A phenylalanine closes the chain of the target, a VHS domain-containing protein from Rodentolepis nana, and its ring lies at one edge of a largely helical site rich in leucine and isoleucine. The binder was a nanobody of 120 residues. All structures here were computed, and each verdict rests on a prediction about the interface, with no affinity ever measured.

Target sequence: MEICDALGETDEGPRDAIRAIRKRLTSSAGKDHISIWYTLILIEACLKNCGRRFQAQVANRDFLHDLIKVLLPKHNPPIQLQTKILYMIKVRFPIFF

Starting nanobody: EVQLVESGGGLVQAGGSLRLSCAASGFTSSVIASTWYRQAPGKEREWVAAIILGGVIDYADSVKGRFTISRDNSKNTVYLQMNSLKPEDTAVYYCNVEDLTDDGEITSYWGQGTQVTVSS

Computed backbone of the complex, before any changes:
Amino acid sequence: MEICDALGETDEGPRDAIRAIRKRLTSSAGKDHISIWYTLILIEACLKNCGRRFQAQVANRDFLHDLIKVLLPKHNPPIQLQTKILYMIKVRFPIFF
Amino acid sequence: EVQLVESGGGLVQAGGSLRLSCAASGFTSSVIASTWYRQAPGKEREWVAAIILGGVIDYADSVKGRFTISRDNSKNTVYLQMNSLKPEDTAVYYCNVEDLTDDGEITSYWGQGTQVTVSS
Repeated sequence: MEICDALGETDEGPRDAIRAIRKRLTSSAGKDHISIWYTLILIEACLKNCGRRFQAQVANRDFLHDLIKVLLPKHNPPIQLQTKILYMIKVRFPIFF
Repeated sequence: EVQLVESGGGLVQAGGSLRLSCAASGFTSSVIASTWYRQAPGKEREWVAAIILGGVIDYADSVKGRFTISRDNSKNTVYLQMNSLKPEDTAVYYCNVEDLTDDGEITSYWGQGTQVTVSS
């Protein structure tokens, strides 16, 4: 709930949040997988507790591609991180599976 | 039963081309990643090219622009088109396929490898 309150406090709201999330994913892949892990937890919390505008941003093709790119072998992602990402994609985009 | 069969290796002169194939049987629609690795004598196995979920593709810097990975879902086959080959590309090339089981586990399968030799 605190996360959604912080998103609602910004003038630009969910769009700024998604832009920041995407930047963290792309900059941390292969470098700081702990930061990526907590970013995924934030995304799930926002999906459960925030409005449809945030949900629409997560369904965005560009965001999905940034998330999938974390799985690239060059980043050597830990298996736990891979499983979490794949599960999130499977739940939200089952057509990929 | 899952089987991976690699083919297409051989001897070629520098500047030449080869096309490697990795034919998979026993599963198709749950494959999340198909990756080519290579191992030269006395070296560690290294990542070369990958095609993963959603059709996302990437290459190691040493082969970018020369190698192209692709997948034919109708044949359950992954290809590696290798152009402008150099002696340093000489290695055994291995196909790796990762599958996500219904239980949420990632299972990895490897082929036996195919030798690529590039003469100068």

Residues are numbered sequentially along each chain, with no antibody numbering scheme. In the starting model, the nanobody's CDR2 lay across the target's I68, L71 and L72 and reached the terminal F97, while CDR1 and CDR3 met the target's L86. The nanobody's framework residue W47 rested against the target's P73 and K74. Each candidate was made from the best design so far, called the baseline, and compared with it. Substitutions always refer to the nanobody, and the residues they contact belong to the target.

The first candidate combined S29→A, L53→N and D58→S. S29 in CDR1 had no consistent partner. In CDR2, L53 packed against I68, I89, F96 and F97, and D58 lay against L72 while forming a salt bridge with K74. The set was predicted to destabilize the complex severely, and no reliable binding mode emerged. A polar amide among hydrophobic side chains and the removal of a charge pair were both plausible causes, but their effects could not be separated.

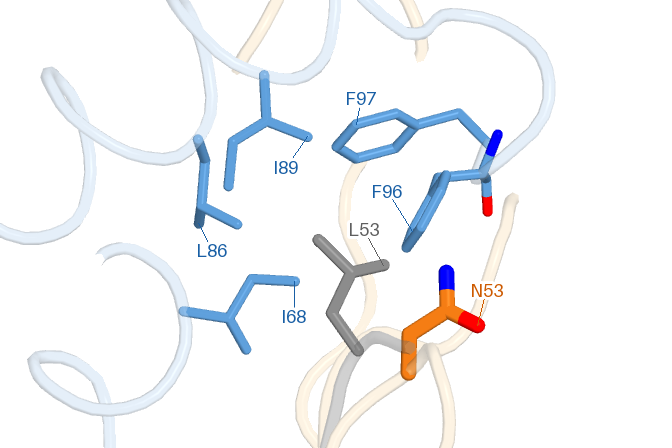
L53→N, overlaid on the baseline pose near the target's I68, I89, F96 and F97, with the old side chain gray, the new one orange and target residues blue. Dashes in these pictures mark polar contacts in a single prediction; a bond that most other predictions lack is treated as absent in the text.

I52→V, G104→N and I106→W came next. I52 in CDR2 sat on I68, L71 and L72. In CDR3, G104 grazed T83, and I106 packed against I79, Q82 and L86. Together they were predicted to be strongly deleterious, and the nanobody could not be placed with confidence. Valine may have left a gap in one hydrophobic patch, or the much larger tryptophan may have crowded the other.

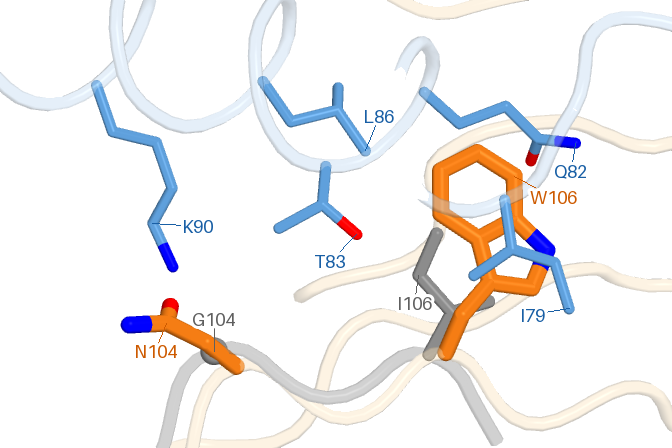
I106→W and G104→N beside the target's I79, Q82, T83 and L86.

I52→L was then tested alone, again at the position covering I68, L71 and L72. It was predicted to stabilize the complex, and this candidate became the baseline. Leucine kept the same partners, while the backbone of the nanobody's G54 gained a hydrogen bond to H65 and its L53 lost contact with I89. Leucine has the same atoms as isoleucine but branches farther from the backbone, which may have let the loop settle differently on the helix.

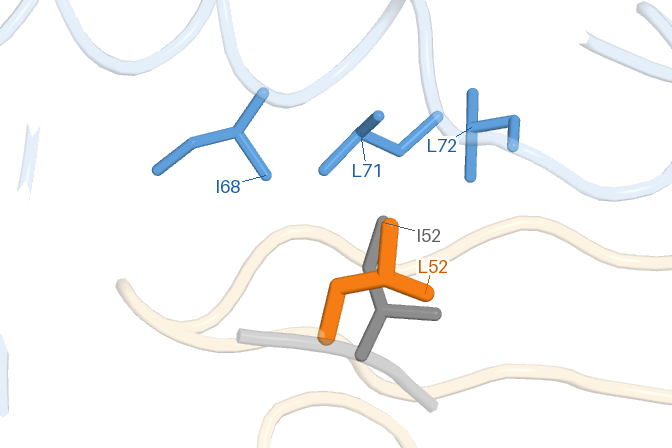
I52→L against the target's I68, L71 and L72.

Another candidate carried T35→F, A50→D and V56→S. T35 only brushed P73, A50 packed against it, and V56 lay across H65, I68, K69 and L72. The prediction was a large destabilization, with no dependable pose. Aspartate may have put an unpaired charge against the proline ring, serine offered less nonpolar surface than valine, and phenylalanine added considerable bulk. Any of these could have contributed.

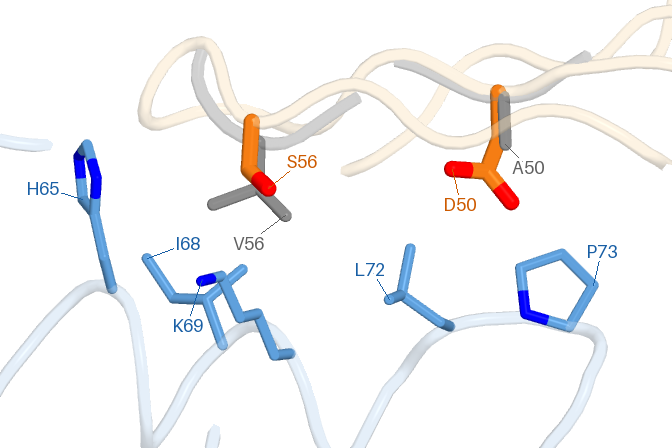
V56→S and A50→D, overlaid on the baseline pose near the target's H65, I68, K69, L72 and P73.

L52→Y and L53→Y placed tyrosines side by side in CDR2, where L52 had covered I68, L71 and L72 and L53 had touched I68, F96 and F97. The pair was predicted to be highly deleterious and yielded no trustworthy arrangement. One or both rings may have fitted poorly, or brought a hydroxyl group into a place with no hydrogen-bonding partner.

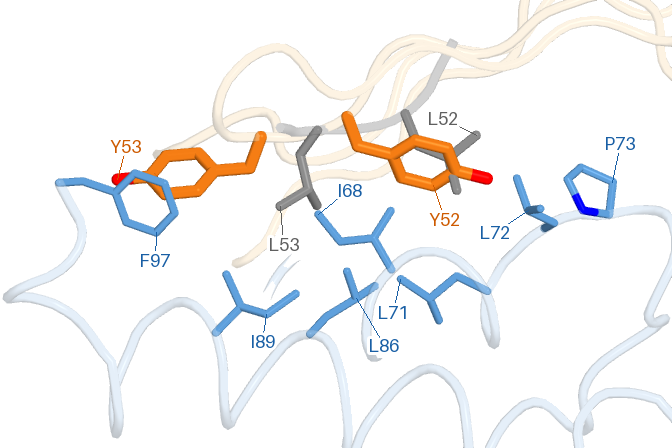
L52→Y and L53→Y among the target's I68, L71, L72, I89 and F97.

S30→V was paired with L53→P. S30 in CDR1 made only glancing contact with F97, and L53 still lay on I68, F96 and F97. This combination was predicted to be neutral, so the baseline was kept. V30 found no regular partner, P53 held I68 and F97 but not F96, and the nanobody's L100 lost its contact with F97. The loop apparently tolerated a small, rigid, nonpolar residue at 53.

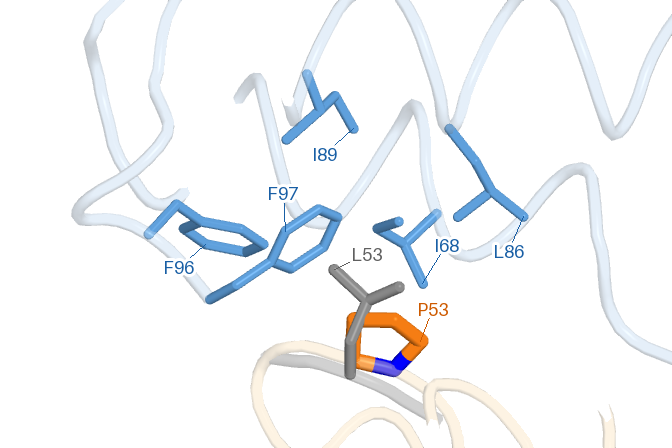
L53→P near the target's I68, F96 and F97.

A50→S, L52→I and D58→E were each chemically conservative. They altered the alanine on P73, the leucine on I68, L71 and L72, and the aspartate paired with K74. Their joint effect was predicted to be severely destabilizing, and the model gave no credible pose. Isoleucine at 52 had been compatible with a docked complex in the starting design, so that reversal alone was an unlikely explanation. The added hydroxyl at 50 or the longer acid at 58 may have disturbed a close fit.

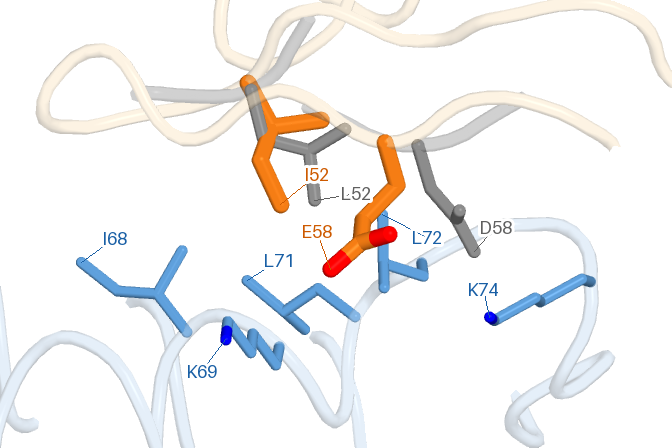
L52→I and D58→E beside the target's I68, L71, L72 and K74.

V56→I and D58→Y enlarged two CDR2 residues, the valine lying over H65, I68, K69 and L72 and the aspartate touching L72 and K74. This candidate was predicted to be strongly deleterious, and its placement on the target was uncertain. Tyrosine could not form the salt bridge, a likely cost, although crowding by isoleucine could not be excluded.

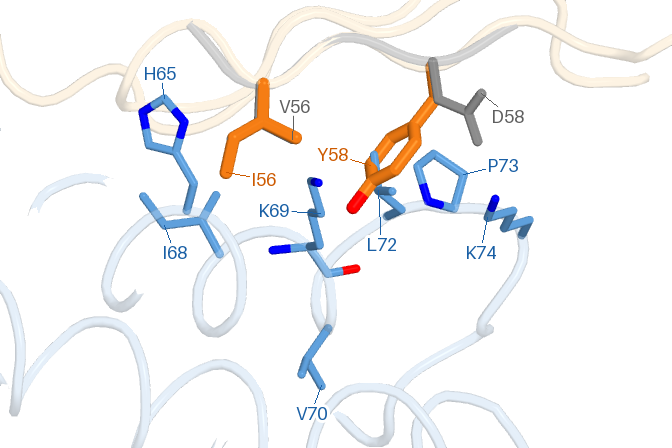
D58→Y and V56→I, overlaid on the baseline pose near the target's H65, I68, K69, L72 and K74.

D102→I, in CDR3, replaced an aspartate that formed a salt bridge with K90. The substitution was predicted to be neutral and was not carried forward. Isoleucine made only slight contact with the lysine. The bridge therefore seemed to contribute little, as often happens when water competes for both charges.

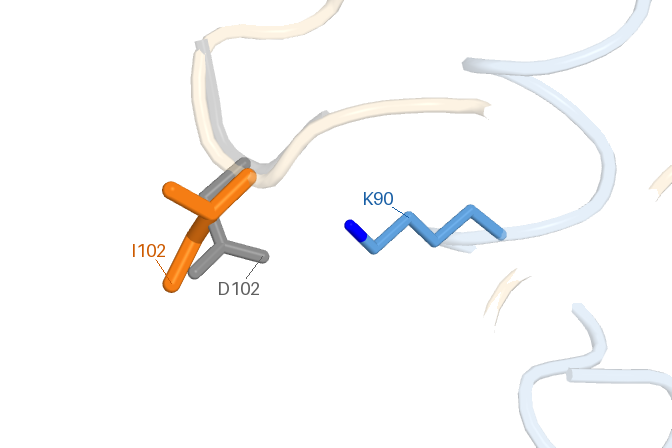
D102→I next to the target's K90.

S30→T added a methyl group to the serine that skimmed F97. The complex was predicted to be about as stable as before, and the baseline stood. Threonine did pack against the ring, but this small extra contact was apparently too little to matter.

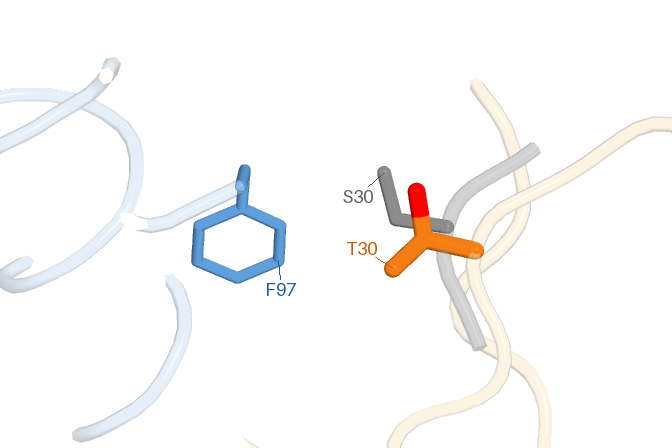
S30→T next to the target's F97.

S30→D, V56→Q and T101→K were introduced together. S30 lightly touched F97 and T101 in CDR3 lightly touched K90, whereas V56 was packed against H65, I68, K69 and L72. A large loss of stability was predicted, and no convincing pose remained. Glutamine put a longer, polar side chain at a compact nonpolar position, the new lysine might have repelled K90, and aspartate was a poor match for a phenyl ring. The blame could not be assigned to any one of them.

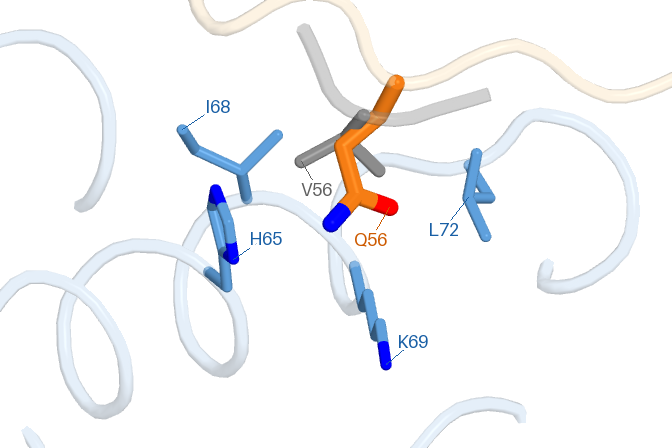
V56→Q against the target's H65, I68, K69 and L72.

L53→V shortened the side chain that met I68, F96 and F97. Its predicted effect was neutral, and leucine was retained. Like proline, valine kept I68 and F97 and gave up F96, suggesting that leucine's contact with F96 was worth little.

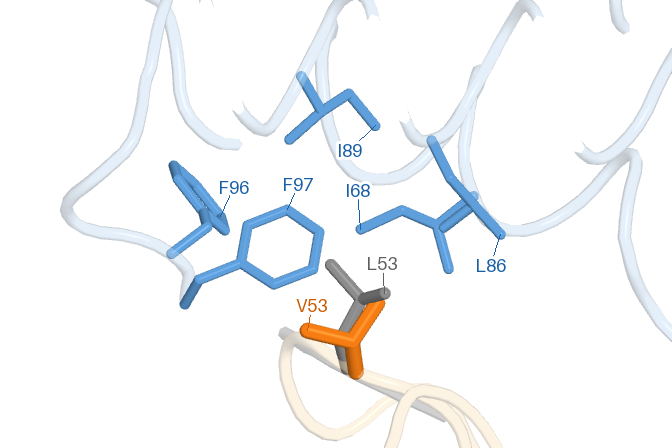
L53→V near the target's I68, F96 and F97.

L53→F enlarged the same residue and was accompanied by I106→L, at the CDR3 position resting on I79, Q82 and L86. The two were predicted to destabilize the complex. F53 reached I68, L71, L86, I89 and F97, though not F96, while L106 kept Q82 and L86 but lost I79. That loss may have outweighed the ring's wider reach, or the ring itself may have fitted awkwardly. A broader set of contacts did not ensure a better prediction.

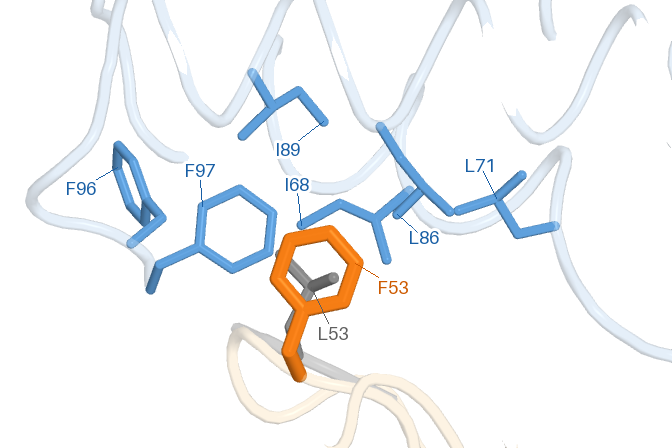
L53→F among the target's I68, L71, L86, I89 and F97.

G54→F and G55→D gave side chains to adjacent CDR2 glycines. G54 contributed a backbone hydrogen bond to H65, and G55 had no lasting contact. The pair was predicted to be beneficial and was adopted as the baseline. F54 preserved the hydrogen bond and packed against L64, I68, I89 and F96, whereas D55 just reached R61 and H65. The ring probably filled hydrophobic space that glycine had left empty, but a contribution from the acid near R61 remained possible, since neither was tested alone.

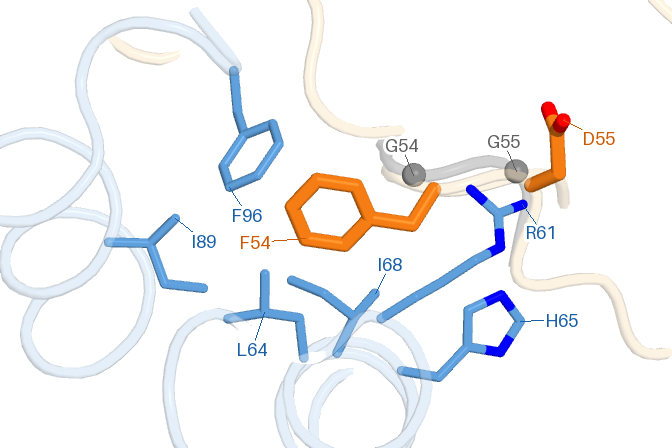
G54→F and G55→D beside the target's R61, L64, H65, I68, I89 and F96.

A50→I increased the bulk of the residue lying on P73. It was predicted to be deleterious and was dropped. Isoleucine still touched only P73, while elsewhere the nanobody's W47 lost K74 and its I106 lost I79, although the backbone of its L100 gained a hydrogen bond to K90. These scattered changes suggested that the larger side chain had nudged the whole nanobody out of its earlier position.

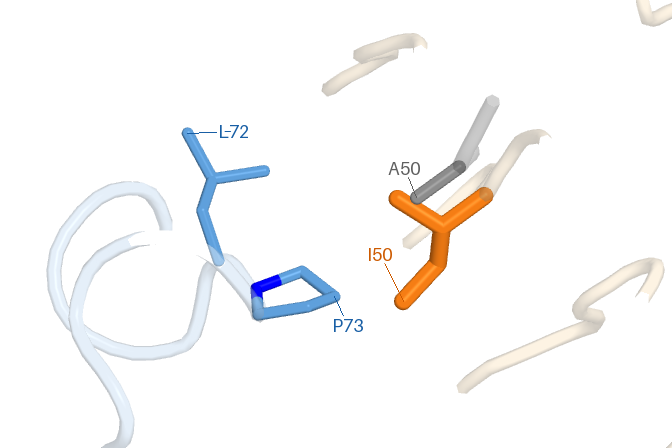
A50→I near the target's L72 and P73.

I32→V, L53→W and D103→S touched all three CDRs. I32 packed against L86, L53 now lay on I68 and F97, and D103 had no stable partner. The combination was predicted to stabilize the complex and became the baseline. V32 stayed on L86, W53 left I68 to pack against L86, I89 and F97, and S103 grazed Y87. The nanobody's F54 gained F97 and its I106 gained T83, while its S30 and L100 no longer packed on F97. Tryptophan may have extended the hydrophobic surface begun by F54, with the smaller valine making room, but the individual contributions were not resolved.

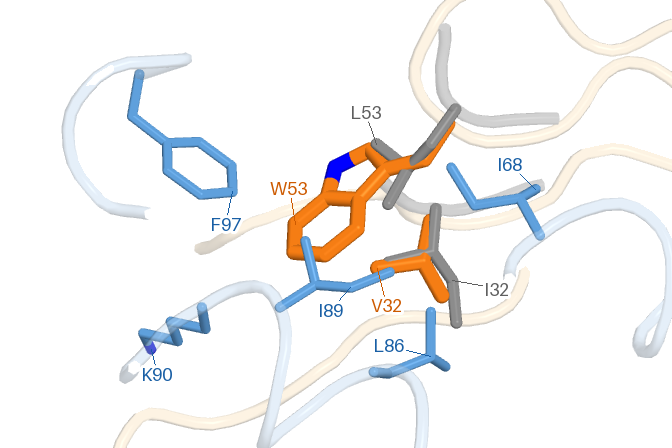
L53→W and I32→V near the target's L86, I89 and F97.

This design was the best overall, carrying I32→V, I52→L, L53→W, G54→F, G55→D and D103→S. Its interface was modelled with confidence, and the complex was predicted to be far more stable than the starting one.

Final nanobody: EVQLVESGGGLVQAGGSLRLSCAASGFTSSVVASTWYRQAPGKEREWVAAILWFDVIDYADSVKGRFTISRDNSKNTVYLQMNSLKPEDTAVYYCNVEDLTDSGEITSYWGQGTQVTVSS

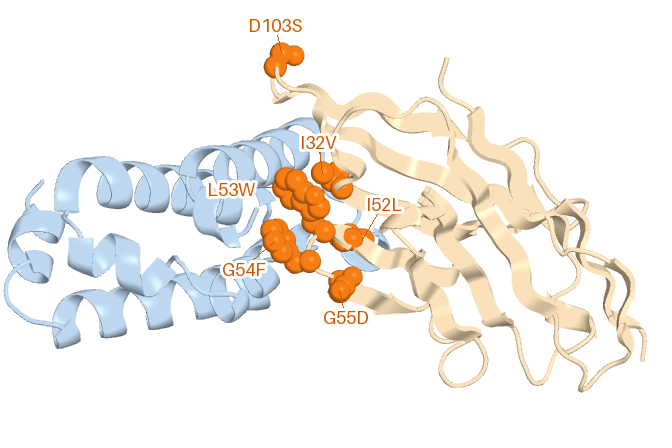
The whole final complex, with the target pale blue, the nanobody pale orange and the side chains that differ from the start shown as orange spheres.

For this target, the predictions favored a binder that covered the hydrophobic surface mainly with CDR2. Leucine was preferred over isoleucine at 52, against the target's I68, L71 and L72. Phenylalanine at 54 covered L64, I68, F96 and F97 while its backbone bonded to H65. Position 53 accepted small nonpolar residues, and in the best design held tryptophan against L86, I89 and F97, although aromatic residues there had fared poorly in other combinations. The nanobody's V32, L100 and I106 completed the nonpolar cover around the target's L86, with I106 extending to I79.

At the other side of the site, the predictions favored keeping a small alanine at 50 against P73, a compact valine at 56, and aspartate at 58 paired with K74, all near the framework's W47. The evidence for 56 and 58 came only from combined substitutions. Extra contact from position 30 and the salt bridge from 102 to K90 made little predicted difference. The changes to avoid were added bulk at 50 and, less certainly, polar side chains on the hydrophobic surface, tyrosines at both 52 and 53, and replacement of D58 or I106.